# Antibody Replacements Against Bifunctional Isochorismate Lyase/Aryl Carrier Protein

The target was bifunctional isochorismate lyase/aryl carrier protein from Actinomycetes, possibly one domain of it.

Target sequence: MTTAALREQVGELLGRPVTDEEDLLAAGLDSIRLMVLAERWESEGADVSFVTLLENPTVAAWARLVGN

Starting antibody Fv, numbered sequentially along each chain (H: heavy, L: light): VH: EVQLLESGGGLVQPGGSLRLSCAASGFTFRNRRMSWVRQAPGKGLEWVSAISGSRGSTYYADSVKGRFTISRDNSKNTLYLQMNSLRAEDTAVYYCAKLKFLPAYWGQGTLVTVSS VL: DIQMTQSPSSLSASVGDRVTITCRASQSIFDLLNWYQQKPGKAPKLLIYAASNLESGVPSRFSGSGSGTDFTLTISSLQPEDFATYYCQQNNGGYPVTFGQGTKVEIK

Backbone model:
């Protein structure tokens, strides 16, 4: 999964475009929306910890973790 | 309707082996994280093992490392637990479960009794 | 590893009582906590996910609260069918997955 695809997925859930460095928790991404994303990422073969995602909650950081 | 159906439990002597199976239906099984959780009679829930992705990493509780092997066959929607070198303290009901992310699902369990 | 500690380990209460069960994580798990109900001879049933979200089909007398390390399950008016053991479980995506030791609720 590319950074651009991840940016689009997050923007869809938040209802607006997001930047790659924006703090997604401050932007309103909650754990339920994150679980929706993680279900999609898991079905595409990604395998990440929520705690790891929430420690650095940005598109840039997440792209490095789910981009395989 | 989601179903997780465990099988393969039974009575086995210490040092013996058993292979548990979990047939999954009613949800997309492939690439989902799956776990085995056990419950000894009268005791609480203990996570045993998990497997992630279609050929993802495997994880084990310290109490079973080196003795148990989790695996899956995504073409058959089936999760497995190979249990070797069984001990009396492995006696429990073994549940197949999807615990990570939503939704959470549990099977009804299969009893493993390790006794001489 | 993340330890989950429930309190109390057991309680007795009357129908209609407000029941509170607590769960403490040894380190922050944000709101990544599930609550399960288990009746004798049955598999656990999900009640609450992400600390405070009621699973579909679960009666509204059940509620959850907390974030970080301290979490609470509340039954606002205990019913006879609520006689069960309750478990918290951290749902953080990491391993090992850990459960609280359980709270047995008995009806007086």
């Amino acid at each position: 999964m590319t950074t651009a695809a991840l940016r689009e997925q997050v923007g869809e859930l938040l209802g607006r475009p997001v930047t790659d460095e924006e703090d997604l928790l401050a932007a309103g991404l909650d754990s339920i929306r994150l679980m929706v994303l993680a279900e999609r990422w898991e079905s595409e073969g990604a395998d990440v910890s929520f705690v790891t995602l929430l420690e650095n909650p940005t598109v840039a950081a997440w792209a490095r973790l789910v981009g395989n | 309707e989601v179903q997780l159906l465990e099988s393969g439990g039974g009575l086995v002597q210490p040092g013996g082996s058993l292979r548990l199976s979990c047939a999954a239906s009613g949800f997309t099984f492939r690439n989902r994280r799956m776990s085995w959780v056990r419950q000894a009679p009268g005791k609480g829930l203990e996570w045993v093992s998990a497997i992630s992705g279609s050929r993802g990493s495997t994880y084990y509780a310290d109490s079973v490392k080196g003795r148990f092997t989790i695996s899956r066959d995504n073409s058959k929607n089936t999760l497995y637990l190979q249990m070797n070198s069984l001990r009396a303290e492995d006696t429990a009901v073994y549940y197949c479960a999807k615990l990570k992310f939503l939704p959470a699902y549990w099977g009804q369990g299969t009893l493993v009794t390790v006794s001489s | 590893d993340i330890q989950m500690t429930q309190s109390p380990s057991s309680l007795s209460a009357s129908v209609g009582d407000r029941v509170t069960i607590t769960c403490r994580a040894s380190q922050s798990i944000f709101d990544l906590l599930n609550w399960y109900q288990q009746k004798p001879g049955k598999a656990p049933k999900l009640l609450i996910y992400a600390a405070s979200n009621l699973e579909s089909g679960v009666p509204s007398r059940f509620s959850g609260s907390g974030s970080g390390t301290d979490f609470t399950l509340t039954i606002s008016s205990l019913q006879p069918e609520d006689f069960a053991t309750y478990y918290c479980q951290q749902n953080n995506g990491g391993y090992p997955v850990t459960f609280g030791q359980g709270t047995k609720v008995e009806i007086k």

All structures and binding effects described here were computed predictions, not experimental measurements.

## Step 1: H:Tyr59Lys/L:Asp31His/L:Leu32Asp/L:Gly94Trp

When the binder took on these replacements, the predicted result was a large loss of binding. L:Leu32 had rested against target Phe50 and Leu54, and L:Asp31 had hydrogen-bonded to target Ser31. The variant could not be placed reliably. A carboxylate facing hydrophobic residues was one plausible cause, and the starting design remained the parent sequence.

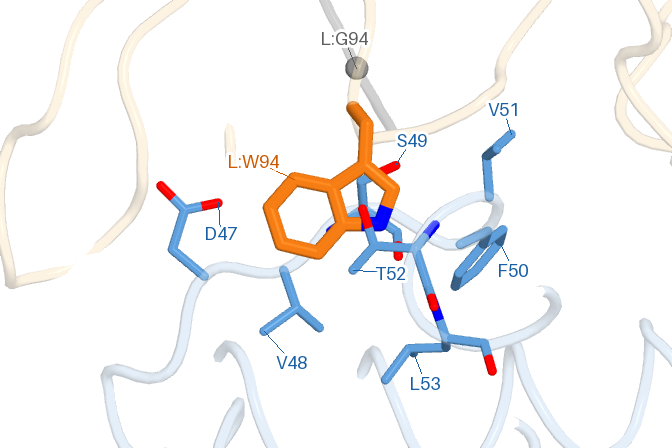
L:Gly94Trp is overlaid on the earlier pose near target Ser49 and Val51, with the old side chain gray, the new one orange and target residues blue. Throughout, dashed lines are the polar contacts of just the one model drawn; the discussion ignores those that don't recur across predictions.

## Step 2: H:Lys98Ile/L:Phe30Tyr

The takeaway for this pair was that predicted binding deteriorated, so it was discarded. H:Lys98 had formed a salt bridge with target Glu39, while L:Phe30 had covered target Val51 and Leu54. No dependable pose emerged, perhaps because isoleucine could not supply the bridge.

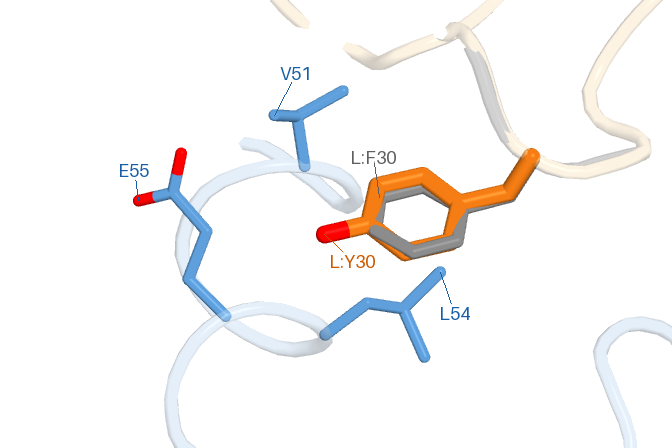
L:Phe30Tyr is overlaid on the earlier pose beside target Val51, Leu54 and Glu55.

## Step 3: H:Ser54Arg/H:Lys100Gln/L:Phe30Tyr/L:Asn92Ile

With these replacements, the binder was predicted to bind more readily and became the parent sequence. H:Arg54 hydrogen-bonded to the backbone of target Gly45, where serine had made no lasting contact. H:Gln100 traded lysine's marginal contact with target Glu39 for a hydrogen bond to the Val48 backbone and contact with Ser49.

L:Ile92 kept the backbone pairing with target Phe50 and extended it to Val51, while L:Tyr30 retained only target Leu54. The added bonds to the target's backbone may have helped, but no replacement could be credited alone.

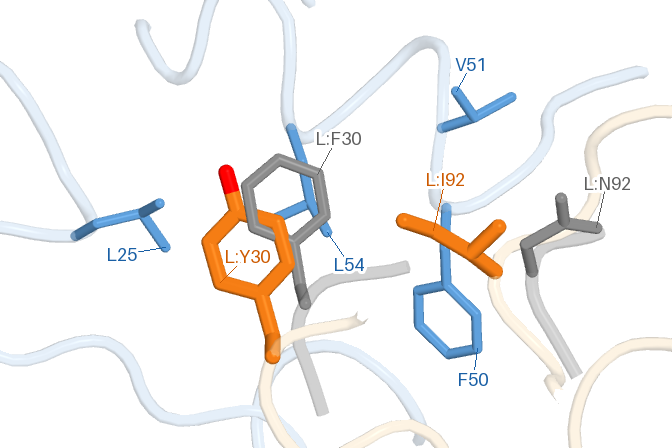
L:Asn92Ile/L:Phe30Tyr is shown with target Leu25, Phe50, Val51 and Leu54.

## Step 4: H:Phe101Tyr/L:Tyr30Met

Carrying this pair, the binder was predicted to bind worse than the parent sequence, which was kept. The H:101 ring still met target Ala38 and Phe50 but exchanged Glu42 and Val48 for Met35 and Glu39, possibly to accommodate its new hydroxyl. L:Met30 preserved the contact with target Leu54.

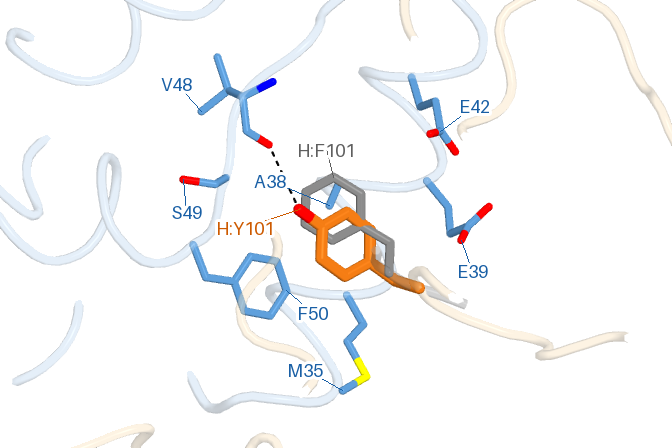
H:Phe101Tyr is shown among target Met35, Ala38, Glu39 and Phe50.

## Step 5: L:Tyr49Glu

Applied alone, L:Tyr49Glu was predicted to be detrimental and was dropped. This framework position still touched target Ile32, but a charged carboxylate probably suited that hydrocarbon side chain less than a ring did. Elsewhere, L:Ile92 lost its backbone bond to target Val51.

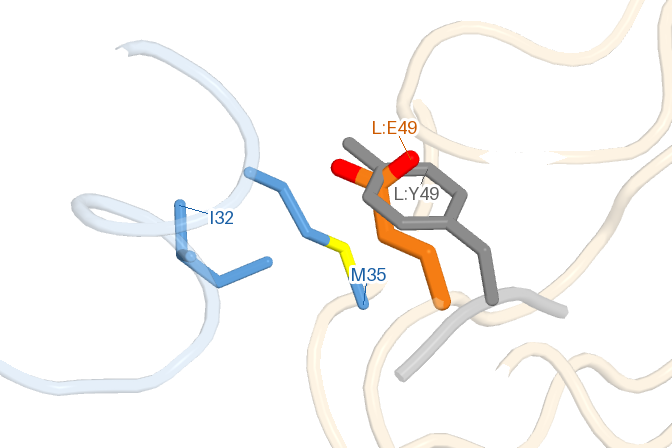
L:Tyr49Glu is shown beside target Ile32 and Met35.

## Step 6: H:Arg33Gly/L:Leu32Arg

Taking on this pair brought a severe predicted loss of binding, and the parent sequence stood. Glycine removed the side chain that had formed a salt bridge with target Asp47, and arginine put a charge where leucine had met target Phe50. Either could have hurt, and the variant's pose was too uncertain to tell.

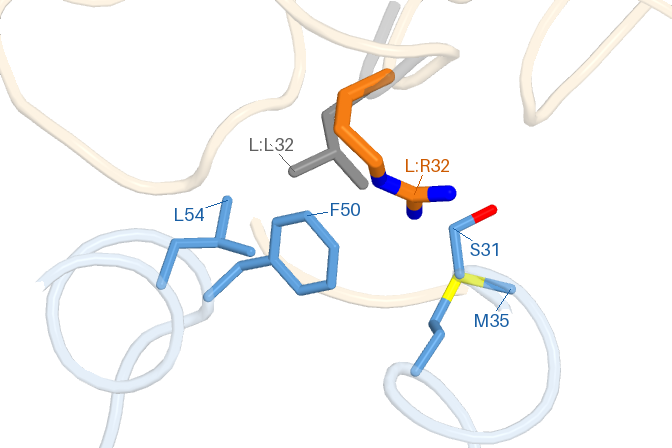
L:Leu32Arg is shown with target Met35, Phe50 and Leu54.

## Step 7: H:Asn31Gly/H:Arg55Leu

For this pair, the prediction was that binding deteriorated, so neither replacement was kept. H:Asn31 had hydrogen-bonded to the backbone of target Ser43 and leaned on Gly45, whereas glycine only grazed the surface. H:55 was peripheral before and after, making the missing amide the likelier cause.

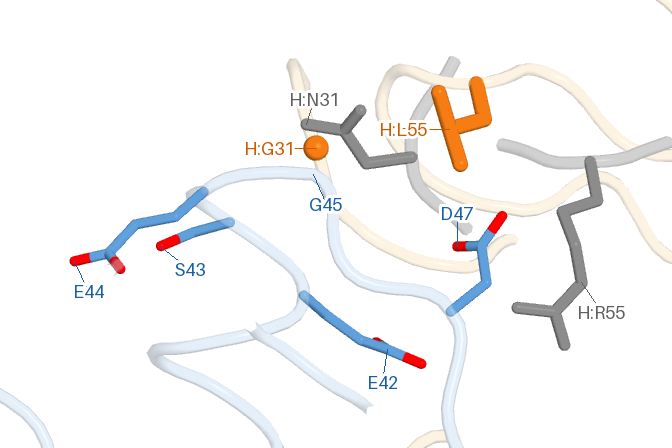
H:Asn31Gly/H:Arg55Leu is shown with target Ser43, Gly45 and Asp47.

## Step 8: H:Arg54Asn/L:Tyr49Met

With this pair, the binder was expected to bind about as before, and the parent sequence was retained. H:Asn54 lost arginine's hydrogen bond to target Gly45. L:Met49 stayed against target Ile32, joined by L:Ala50, suggesting that a nonpolar chain could stand in for the ring.

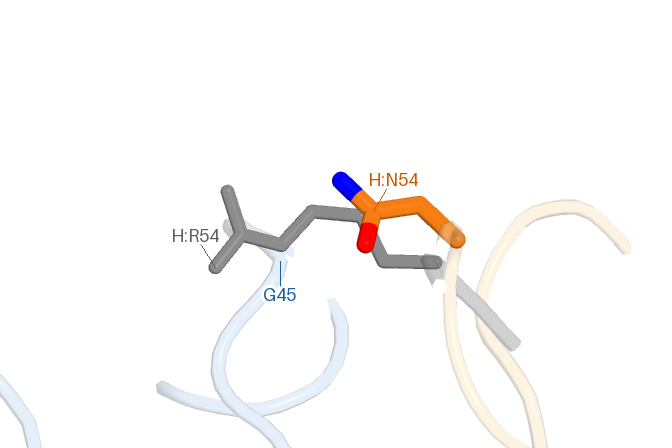
H:Arg54Asn is shown near target Gly45, with the old binder overlaid on the new pose.

## Step 9: H:Arg54Phe/L:Asn53Phe

Carrying these phenylalanines, the binder was modelled as binding worse than the parent sequence and was set aside. H:Phe54 lay against target Gly45 without arginine's hydrogen bond, while L:Phe53 touched target Ile32 as asparagine had. That bond had also vanished in step 8 without a net penalty, so the contacts did not fully explain the decline.

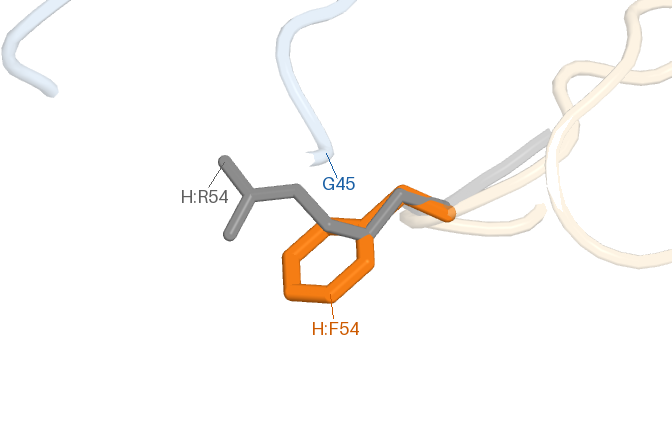
H:Arg54Phe is shown near target Gly45, with the old binder overlaid on the new pose.

## Step 10: L:Asn91Gln

Applied alone, L:Asn91Gln was predicted to be beneficial and entered the parent sequence. Asparagine in this CDR-L3 position had scarcely reached target Met35 and Phe50. Glutamine settled against Phe50, plausibly because its extra methylene closed a gap. Elsewhere, H:Arg55 gained a backbone hydrogen bond to target Asp47, and L:Ile92 lost its bond to target Phe50.

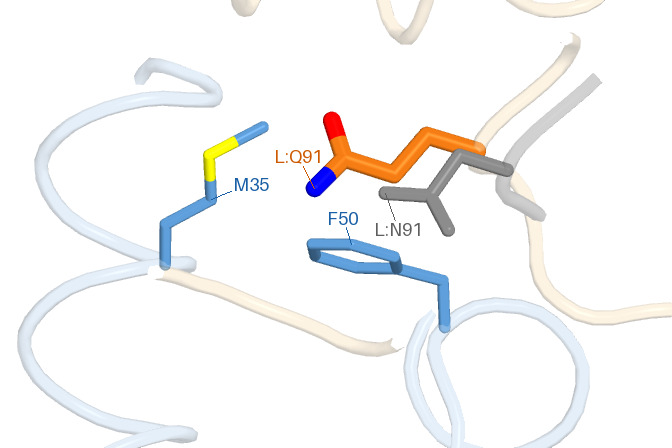
L:Asn91Gln is shown beside target Met35 and Phe50.

## Step 11: H:Lys98Gln/L:Tyr30Asp

When the binder took on this pair, predicted binding fell sharply, and the pair was rejected. No trustworthy pose was found. Glutamine could not replace lysine's charge opposite target Glu39, and aspartate was presumably a poor substitute for the ring against target Leu54.

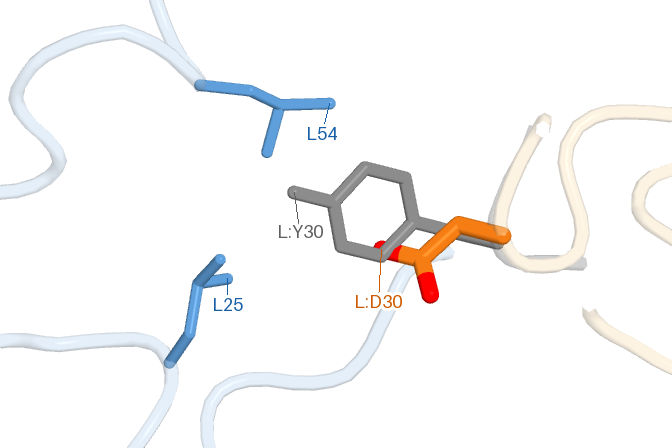
L:Tyr30Asp is overlaid on the earlier pose near target Leu25 and Leu54.

## Step 12: H:Phe29Ile/H:Ala104Ile

The takeaway for these isoleucines was that predicted binding improved, and both were carried forward. Neither position held a steady contact with the target before or after, so they may have acted by reshaping the heavy-chain loops. Backbone bonds formed from H:Arg54 to target Gly45 and from L:Ile92 to target Phe50, although H:Arg32 and H:Arg55 lost polar contacts.

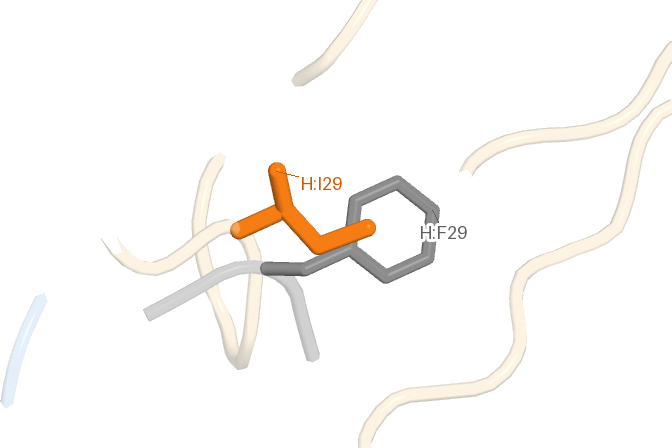
H:Phe29Ile is shown with no target residue close enough to draw.

## Step 13: H:Arg33Tyr/H:Leu102Ile

With this pair, the binder was predicted to bind much as before, leaving the parent sequence unchanged. H:Tyr33 gave up the salt bridge to target Asp47 and only brushed Glu42, while H:Ile102 kept leucine's contact with target Met35. The bridge therefore seemed dispensable, unless other changes compensated.

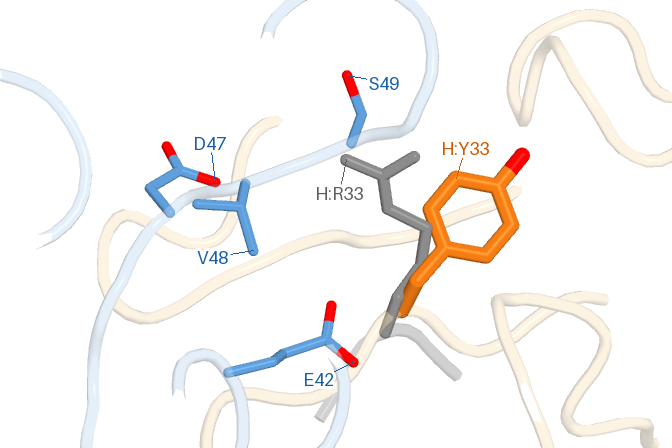
H:Arg33Tyr is shown with target Glu42 and Asp47.

## Step 14: H:Arg54Phe/L:Leu32Val

Carrying this pair, the binder was predicted to bind far worse than the parent sequence and was discarded. H:Phe54 lost the backbone pairing with target Gly45. L:Val32 still touched target Phe50 and also met Met35, but its shorter side chain may have filled the space poorly. The two effects could not be separated.

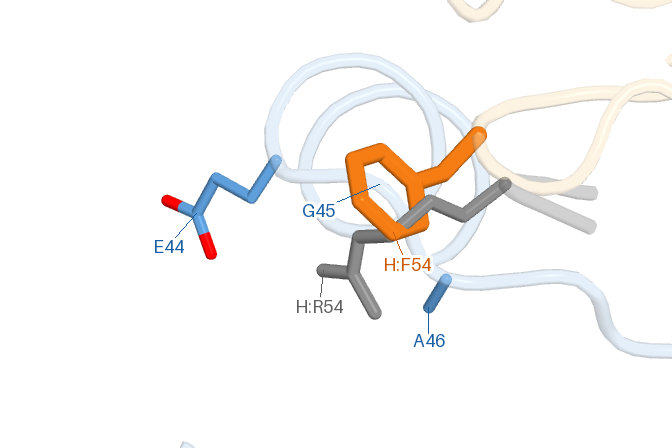
H:Arg54Phe is shown with target Glu44, Gly45 and Ala46.

## Step 15: L:Gly94Asp

Applied alone, L:Gly94Asp was predicted to be neutral and was not adopted. Where glycine had only skimmed target Val51, aspartate rested on it and hydrogen-bonded to Ser49. Losses elsewhere, between H:Gln100 and target Ser49 and between H:Arg54 and target Gly45, may have offset this.

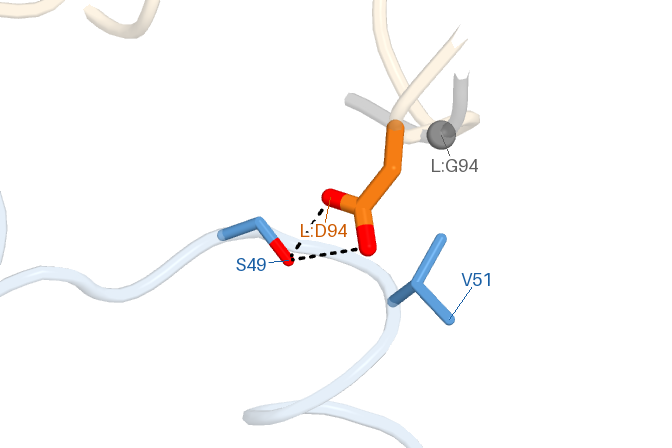
L:Gly94Asp is shown beside target Ser49 and Val51.

## Step 16: L:Leu32Ala

Taking on L:Leu32Ala produced a large predicted loss of binding, so leucine stayed. Alanine still touched target Phe50, but a methyl group presumably buried much less of the ring. Contacts from CDR-H2 to target Gly45 and Asp47 also disappeared. This step isolated L:32 as a sensitive position.

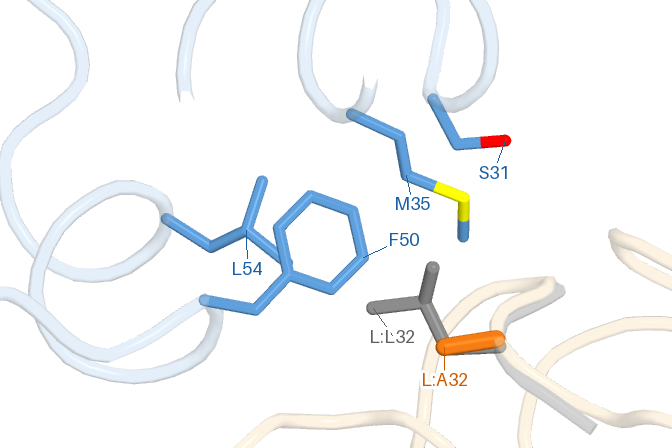
L:Leu32Ala is shown with target Met35, Phe50 and Leu54.

## Step 17: H:Leu102Ile/L:Tyr95Pro

For this pair, the prediction was that binding improved, and both joined the parent sequence. H:Ile102 remained on target Met35, and L:95 made no lasting target contact in either form. H:Phe101 gained target Met35 and Leu53, and L:Leu32 also reached Met35, while CDR-H2 lost contacts with target Gly45 and Asp47.

Proline may have stiffened CDR-L3 in a way that favored this hydrophobic fit. H:Leu102Ile had been part of a neutral pair in step 13, but neither replacement was tested alone.

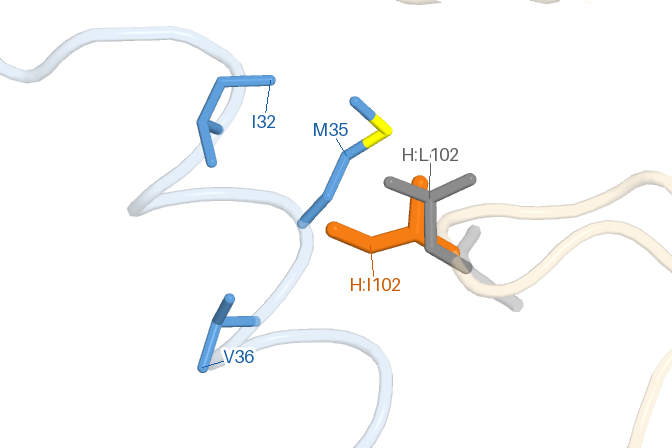
H:Leu102Ile is shown with target Ile32, Met35 and Val36.

## Step 18: H:Gly53Asn/H:Phe101Ile

With this pair, the binder was expected to bind far less readily, and the parent sequence was kept. H:Gly53 had hardly reached target Asp47, whereas H:Phe101 had nestled among target residues including Met35, Ala38, Phe50 and Leu53. The variant had no reliable pose, plausibly because isoleucine could not fill the ring's place.

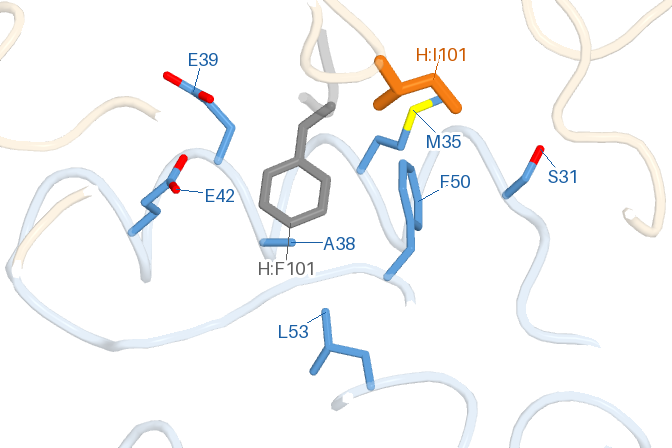
H:Phe101Ile is overlaid on the earlier pose among target Met35, Ala38, Phe50 and Leu53.

## The final design

The design from step 17 was the best overall, with far better predicted binding than the start. It carried H:Phe29Ile/H:Ser54Arg/H:Lys100Gln/H:Leu102Ile/H:Ala104Ile and L:Phe30Tyr/L:Asn91Gln/L:Asn92Ile/L:Tyr95Pro.

Final sequence: VH: EVQLLESGGGLVQPGGSLRLSCAASGFTIRNRRMSWVRQAPGKGLEWVSAISGRRGSTYYADSVKGRFTISRDNSKNTLYLQMNSLRAEDTAVYYCAKLQFIPIYWGQGTLVTVSS VL: DIQMTQSPSSLSASVGDRVTITCRASQSIYDLLNWYQQKPGKAPKLLIYAASNLESGVPSRFSGSGSGTDFTLTISSLQPEDFATYYCQQQIGGPPVTFGQGTKVEIK

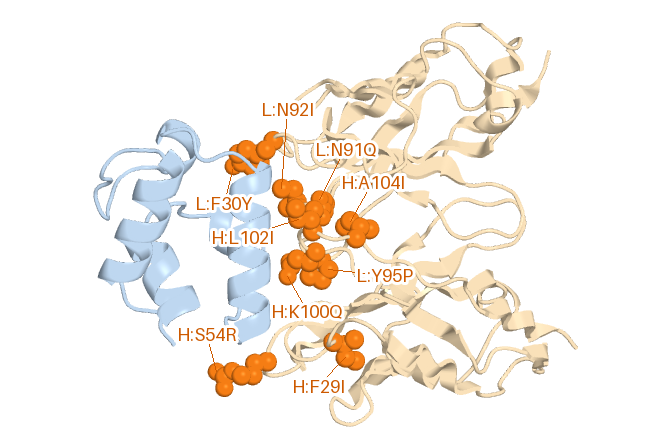
The final complex is shown with the target pale blue, the binder pale orange and side chains that differ from the start as orange spheres.

## What this target wanted from a binder

The predictions favored close coverage of the hydrophobic surface around target Met35 and Phe50. This came from phenylalanine at H:101, leucine at L:32, a branched aliphatic residue at H:102 and glutamine's extra reach at L:91. Nearby, they favored an aromatic ring at L:30 against target Leu54, and tyrosine or possibly methionine at L:49 against target Ile32.

On the polar side, the favored designs kept the positive charges of H:Lys98 and H:Arg32 opposite target Glu39. The amides of H:Asn31 and H:Gln100 bonded to the target's backbone at Ser43 and Val48, and L:Asp31 bonded to target Ser31. Loop positions away from the contact surface also improved predicted binding, whereas a new hydrogen bond did not guarantee a gain.

The predictions argued most directly against shrinking L:Leu32 or placing glutamate at L:49. Less certainly, because the replacements came in combinations, they disfavored charge at L:30 or L:32, neutralizing H:Lys98, replacing H:Phe101, glycine at H:31 and phenylalanine at H:54.